# Changes to a minibinder against a Vagococcus IDEAL domain-containing protein

The target was an IDEAL domain-containing protein from Vagococcus.

Target sequence: MATLDDKIAFLHEVTNEYLFGRREVYWVLNYLETHPAILENVVFVEHADKTTRGLKIISDINEKDPMTLYLFDMTFIDPEQIFHEMRKNWKKELYIEIILPNSNELSSYLAVLEDNPFNSWNDAISSEDEASVDKAIESVLSDFSKENLLKQIDEALEMNDSALFKELSEKLVQETN

Starting binder: SSIIREFIEDLFDGLSEEEFQFYNNIEFLLDAADEFMDNYGDELEDFMEENGIESSMMFYIEAEATFIRQLKRRR

Computed backbone of the complex, before any changes:
Amino acid sequence: MATLDDKIAFLHEVTNEYLFGRREVYWVLNYLETHPAILENVVFVEHADKTTRGLKIISDINEKDPMTLYLFDMTFIDPEQIFHEMRKNWKKELYIEIILPNSNELSSYLAVLEDNPFNSWNDAISSEDEASVDKAIESVLSDFSKENLLKQIDEALEMNDSALFKELSEKLVQETN
Amino acid sequence: SSIIREFIEDLFDGLSEEEFQFYNNIEFLLDAADEFMDNYGDELEDFMEENGIESSMMFYIEAEATFIRQLKRRR
């Protein structure tokens, strides 16, 4: 079981010793490092895409989309959307996969890496558990999608991007039928 | 010092005693900061537009930190 101190030490090393293709990765990682209340709910795993709320971060200076949020069946790559989801839902578990070169040789990574509880999903889940998960999935996706879309609409308006504003407003109408 | 920090400090200093107590009575500091930024959302958006701040992420990171520091200091 990874301790908060181990998580802080790992994030400190990652932000100081590794390169990322976007500056927003450093801001997200520094935000987590300085917010213990949020970091306590972070679980470092492999295969964040196999979780109900996962964030994959790629250490590669040439990667233009280094962060991907997997929220059930949806994916988000916009760093501002990802940051605001992380901030708004700070009380929920967030499963983070950080892809580093030679991570199997990094003791701070090995100290925080936990087994992904969703890797044995099919073997461990009963019919009742599957139904409860499906309901939770629908609730989170609906709430997050609407809030995030409204935020994007507000940002398009602030930037005077009429084409984007129209596109996002049409998507909102479709989702609210 | 940052113009974002000074802006948030000015907003915080302008809180009435009743407004301060509203935030001071919220259990978690992160929830208090979120409520403050929601309640002053128009002022925050106006400030960002007036000062050409394009990244809401950087603004909100510094704004949150400033609010929490001011709340702790005044408690």

Nothing here was measured: the structures were modelled, and every effect on binding is a computed judgement of the predicted interface.

Mutant 1. Changing the binder's glutamate 45 to aspartate was predicted to be very harmful. Glu45, in helix 3, had no steady contact with the target, yet the mutant could not be placed reliably. The contacts did not explain this, although aspartate's weaker preference for helices may have mattered.

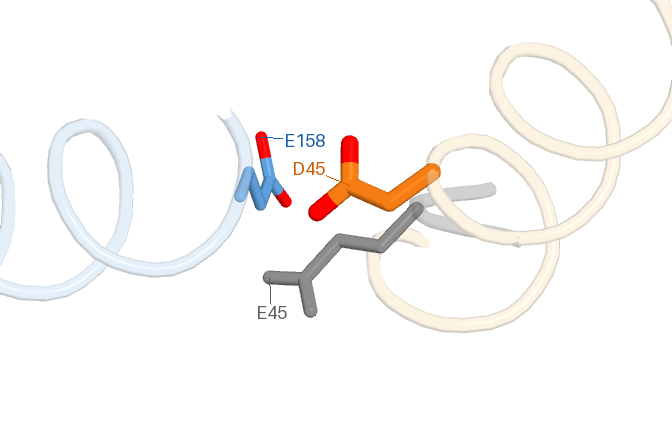
Glutamate 45 to aspartate near the target's Glu158, with the old side chain gray, the new one orange and target residues blue. Dashes in these pictures mark polar contacts in a single prediction; some don't hold up in repeat predictions, and the text doesn't count them.

Mutant 2. With aspartate 31 to asparagine and glutamate 64 to isoleucine, predicted affinity was far lower. Asp31, in helix 3, had hydrogen-bonded to the target's Trp90 and formed a salt bridge with its Lys91. Glu64, in helix 4, had hydrogen-bonded to the target's Tyr31 and His35. No dependable pose emerged, and losing either carboxylate could have been responsible.

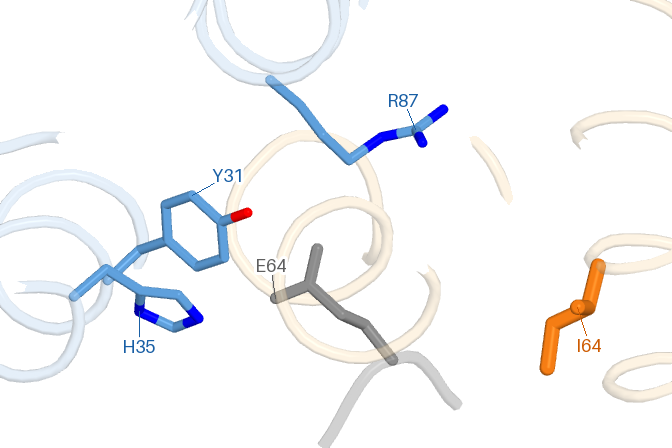
Glutamate 64 to isoleucine, with the target's Tyr31, His35 and Arg87.

Mutant 3. Serine 55 to asparagine and isoleucine 61 to tyrosine gave what was expected to be a much weaker binder. Ser55, in a loop, had hydrogen-bonded to the target's Glu80, while Ile61, in helix 4, lay against its Phe83. The mutant's placement was uncertain, perhaps because tyrosine was too bulky or asparagine disturbed the loop.

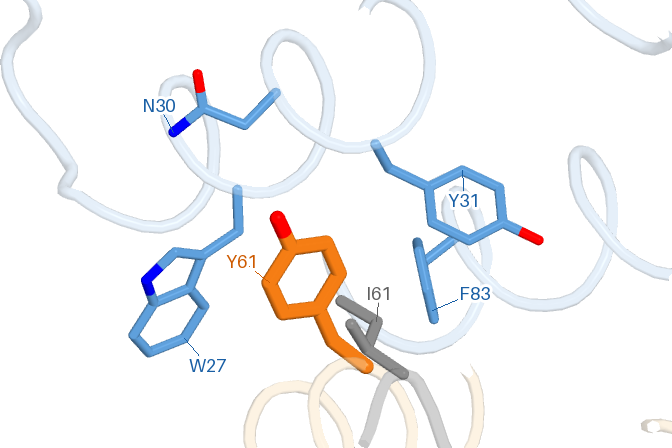
Isoleucine 61 to tyrosine, with the target's Trp27, Asn30, Tyr31 and Phe83.

Mutant 4. Glutamate 45 to lysine, together with glutamate 64 to leucine, was expected to reduce affinity sharply. No reliable complex was found. Like isoleucine, leucine could not supply Glu64's hydrogen bonds, but mutant 1 had shown that position 45 was sensitive too.

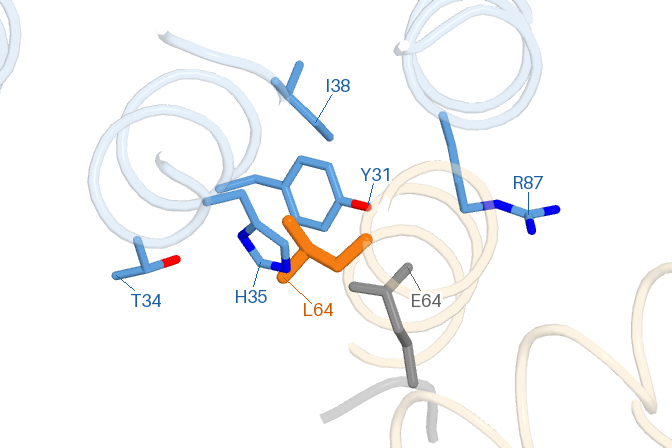
Glutamate 64 to leucine, with the target's Tyr31, Thr34, His35, Ile38 and Arg87.

Mutant 5. Glutamate 45 to isoleucine was predicted to be helpful, and this mutant replaced the starting design as the incumbent. Neither side chain touched the target steadily, so any benefit was probably indirect, perhaps through the binder's own packing.

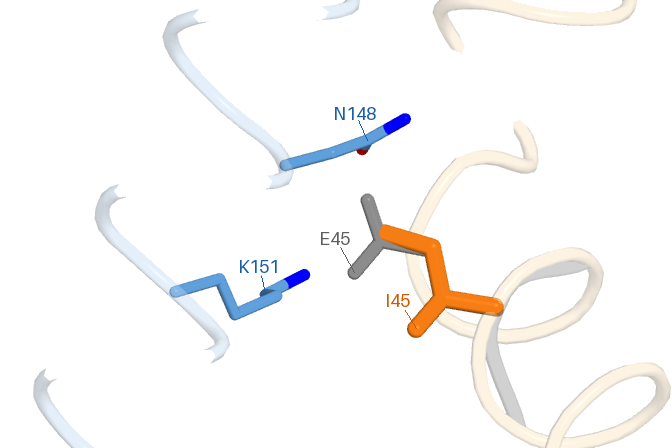
Glutamate 45 to isoleucine, with the target's Asn148 and Lys151.

Mutant 6. Predicted affinity was lower after changing phenylalanine 28 to alanine. From its loop, the phenylalanine ring had rested against the target's Trp90 and Lys91. Alanine kept neither contact and the pose shifted, suggesting that a large side chain helped anchor this edge.

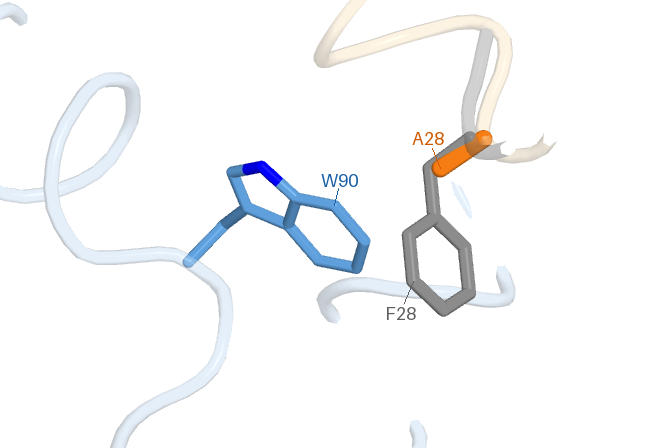
Phenylalanine 28 to alanine, beside the target's Trp90.

Mutant 7. Serine 56 to aspartate and threonine 66 to alanine, both in helix 4, were expected to enhance affinity, and both entered the incumbent. Asp56 kept a backbone hydrogen bond to the target's Glu80 but lost serine's other bond and brought like charges together. Position 66 had no steady target contact before or after. The pose shifted: the binder's Leu30 gained packing and a backbone hydrogen bond with the target's Arg87, and its Met57 gained a backbone bond to Glu80, while its Asp34 stopped packing against the target's Lys88. This reseating may have outweighed the repulsion, though neither change could be credited alone.

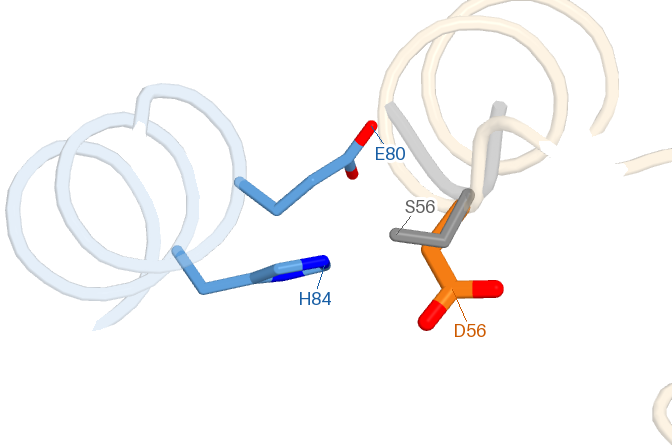
Serine 56 to aspartate, with the target's Glu80 and His84.

Mutant 8. The pairing of phenylalanine 28 to tyrosine with methionine 58 to valine was predicted to be severely harmful. Met58, in helix 4, had leaned on the target's Trp27. Valine is shorter and less suited to helices, while tyrosine adds a hydroxyl to the ring beside the target's Trp90. With no trustworthy pose, their effects could not be separated.

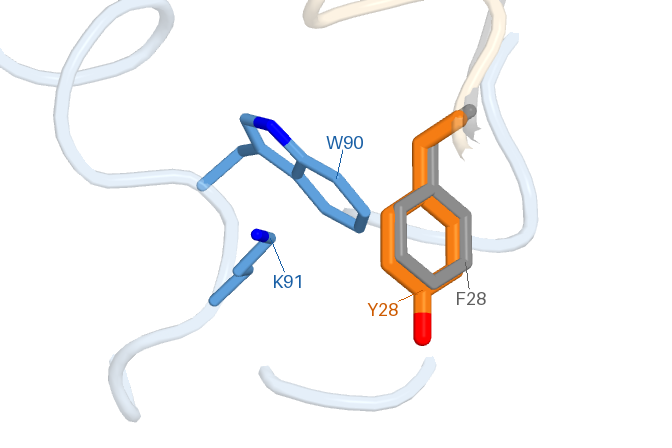
Phenylalanine 28 to tyrosine, with the target's Trp90 and Lys91.

Mutant 9. Leucine 29 to aspartate and aspartate 56 to arginine produced an expected stronger binder, which became the incumbent. Position 29, in helix 3, made no steady target contact either way. Arg56 only grazed the target's Glu80, so relief of repulsion was a likelier explanation than a new salt bridge, and Asp29 may also have contributed. The gain came despite the binder's Met57 losing its backbone bond to Glu80 and its Tyr60 leaving the target's Phe83 and His84.

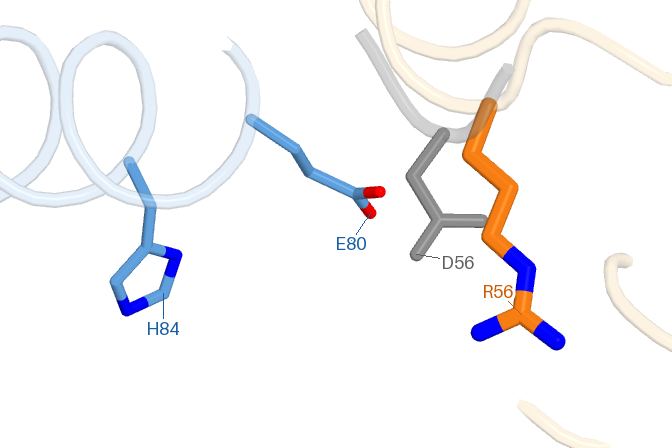
Aspartate 56 to arginine, with the target's Glu80 and His84.

Mutant 10. For phenylalanine 28 to lysine plus methionine 57 to leucine, predicted affinity was much lower. Lys28 still touched the target's Trp90 but not its Lys91, a like charge. In helix 4, Leu57 kept methionine's contacts with the target's Glu24, Trp27 and Phe83, but traded Val28 for Pro79. Either the lost ring or the branched leucine could have spoiled the fit.

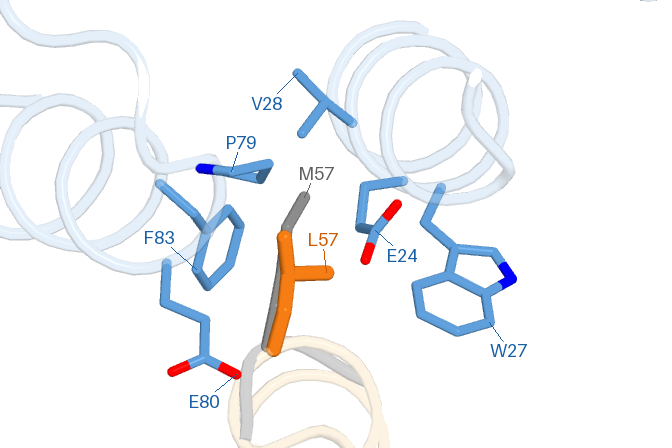
Methionine 57 to leucine, with the target's Glu24, Trp27, Val28, Pro79, Glu80 and Phe83.

Mutant 11. Phenylalanine 22 to glutamate and methionine 58 to valine were expected to reduce affinity greatly. Position 22, in helix 2, made no steady target contact, and Val58 still reached the target's Trp27. However, the binder's Leu30 and Glu64 lost their hold on the target's Arg87, while its Asp34 and Asp38 engaged the target's Lys88. That was apparently a poor exchange.

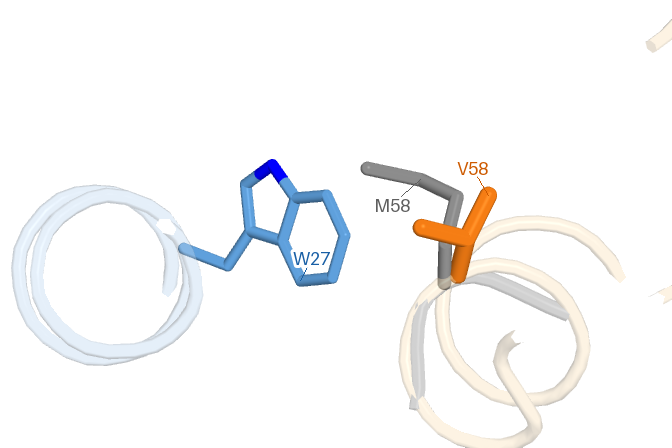
Methionine 58 to valine, beside the target's Trp27.

Mutant 12. Asparagine 25 to glycine, in helix 2, and glutamate 35 to tyrosine, in helix 3, were predicted to be harmless, with no clear gain. Neither position had a steady target contact before or after, and the incumbent stayed.

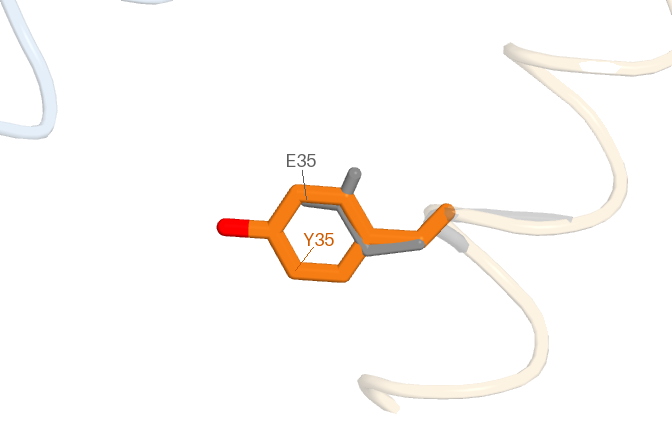
Glutamate 35 to tyrosine, with no target residue close enough to be drawn.

Mutant 13. Phenylalanine 28 to tyrosine and methionine 58 to valine, this time on the incumbent from mutant 9, gave an expected weaker binder. Both positions kept their partners, and the binder's Met57 gained the target's Pro79. As in mutant 11, though, the binder's Leu30 left the target's Arg87 while its Asp34 and Asp38 engaged Lys88. Valine was the shared change.

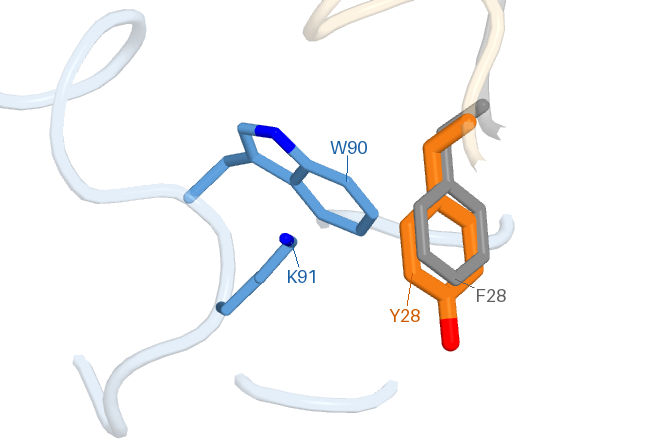
Phenylalanine 28 to tyrosine, with the target's Trp90 and Lys91.

Mutant 14. Combining phenylalanine 22 to glutamate with phenylalanine 28 to tyrosine left predicted affinity about the same, and the incumbent stood. Tyr28 preserved the packing against the target's Trp90 and Lys91, while Glu22 made no steady contact. Since these changes were tolerated together, Val58 became the likeliest cause of the losses in mutants 8, 11 and 13.

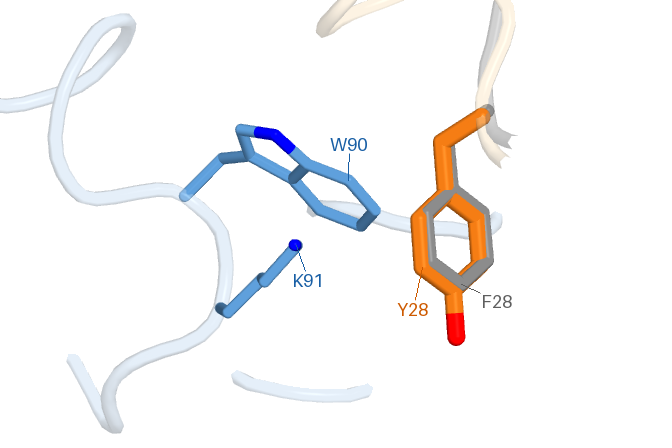
Phenylalanine 28 to tyrosine, shown against the target's Trp90 and Lys91.

Mutant 15. Arginine 56 to histidine with isoleucine 61 to tyrosine was predicted to be very harmful. Arg56 had only brushed the target's Glu80, whereas Ile61 had fitted against its Tyr31 and Phe83. As in mutant 3, the pose was unreliable, which suggested crowding by Tyr61, although that change was never tested alone.

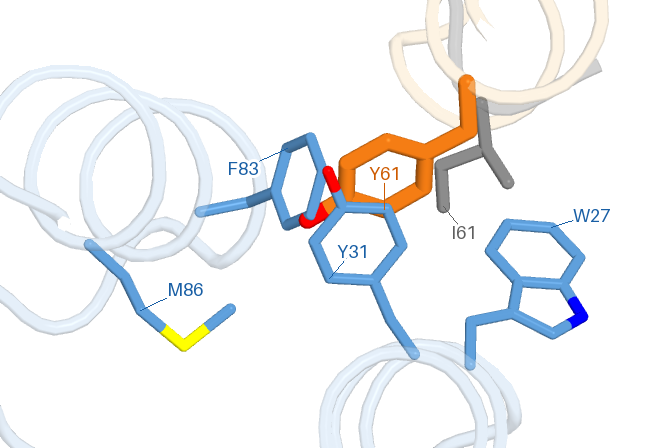
Isoleucine 61 to tyrosine, with the target's Trp27, Tyr31, Phe83 and Met86.

Mutant 16. Predicted affinity was far lower with leucine 11 to isoleucine and leucine 30 to serine. Leu11, in helix 1, had no steady target contact, but Leu30, in helix 3, had nestled against the target's Ile38, Arg87 and Trp90. No convincing pose remained. Small, polar serine probably left that largely nonpolar site unfilled, though Ile11 might also have disturbed the fold.

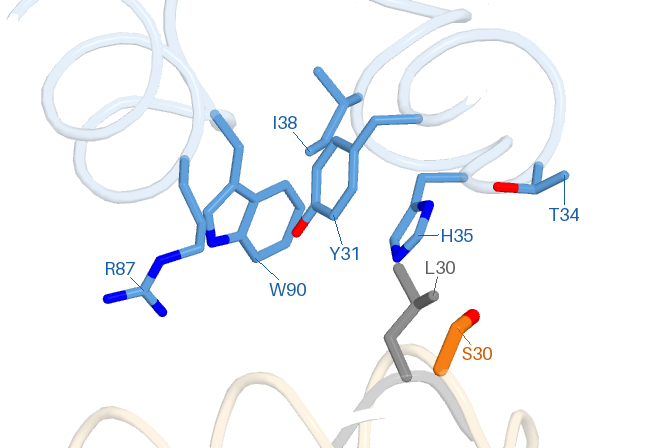
Leucine 30 to serine, with the target's Tyr31, Thr34, His35, Ile38, Arg87 and Trp90.

The best design was mutant 9, expected to be a much stronger binder than the start, with a confidently modelled interface. It carried leucine 29 to aspartate, glutamate 45 to isoleucine, serine 56 to arginine and threonine 66 to alanine.

Final binder: SSIIREFIEDLFDGLSEEEFQFYNNIEFDLDAADEFMDNYGDELIDFMEENGIESRMMFYIEAEAAFIRQLKRRR

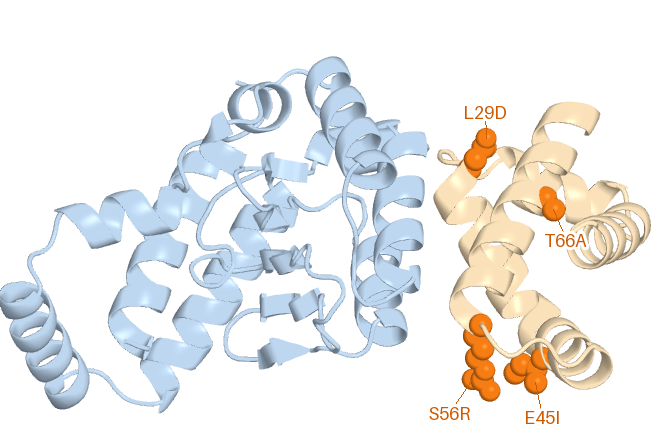
The final complex, with the target pale blue, the binder pale orange and side chains that differ from the start as orange spheres.

The predictions favored a binder covering two largely nonpolar patches. At the target's Ile38, Trp90 and Lys91, that meant leucine at binder position 30 and an aromatic ring, phenylalanine or tyrosine, at 28. At the target's Trp27, Val28, Tyr31 and Phe83, it meant flexible methionines at 57 and 58 and isoleucine at 61. Binder carboxylates completed the interface: Asp31 met the target's Trp90 and Lys91, Asp34 its Arg87, and Glu64 its Tyr31 and Arg87. Contact with Arg87 appeared preferable to contact with Lys88, and the retained changes all lay outside these main contacts.

The predictions argued most directly against alanine at binder position 28 and aspartate at 45. On evidence from paired changes only, they also disfavored valine at 58, tyrosine at 61, serine at 30 and a nonpolar residue at 64.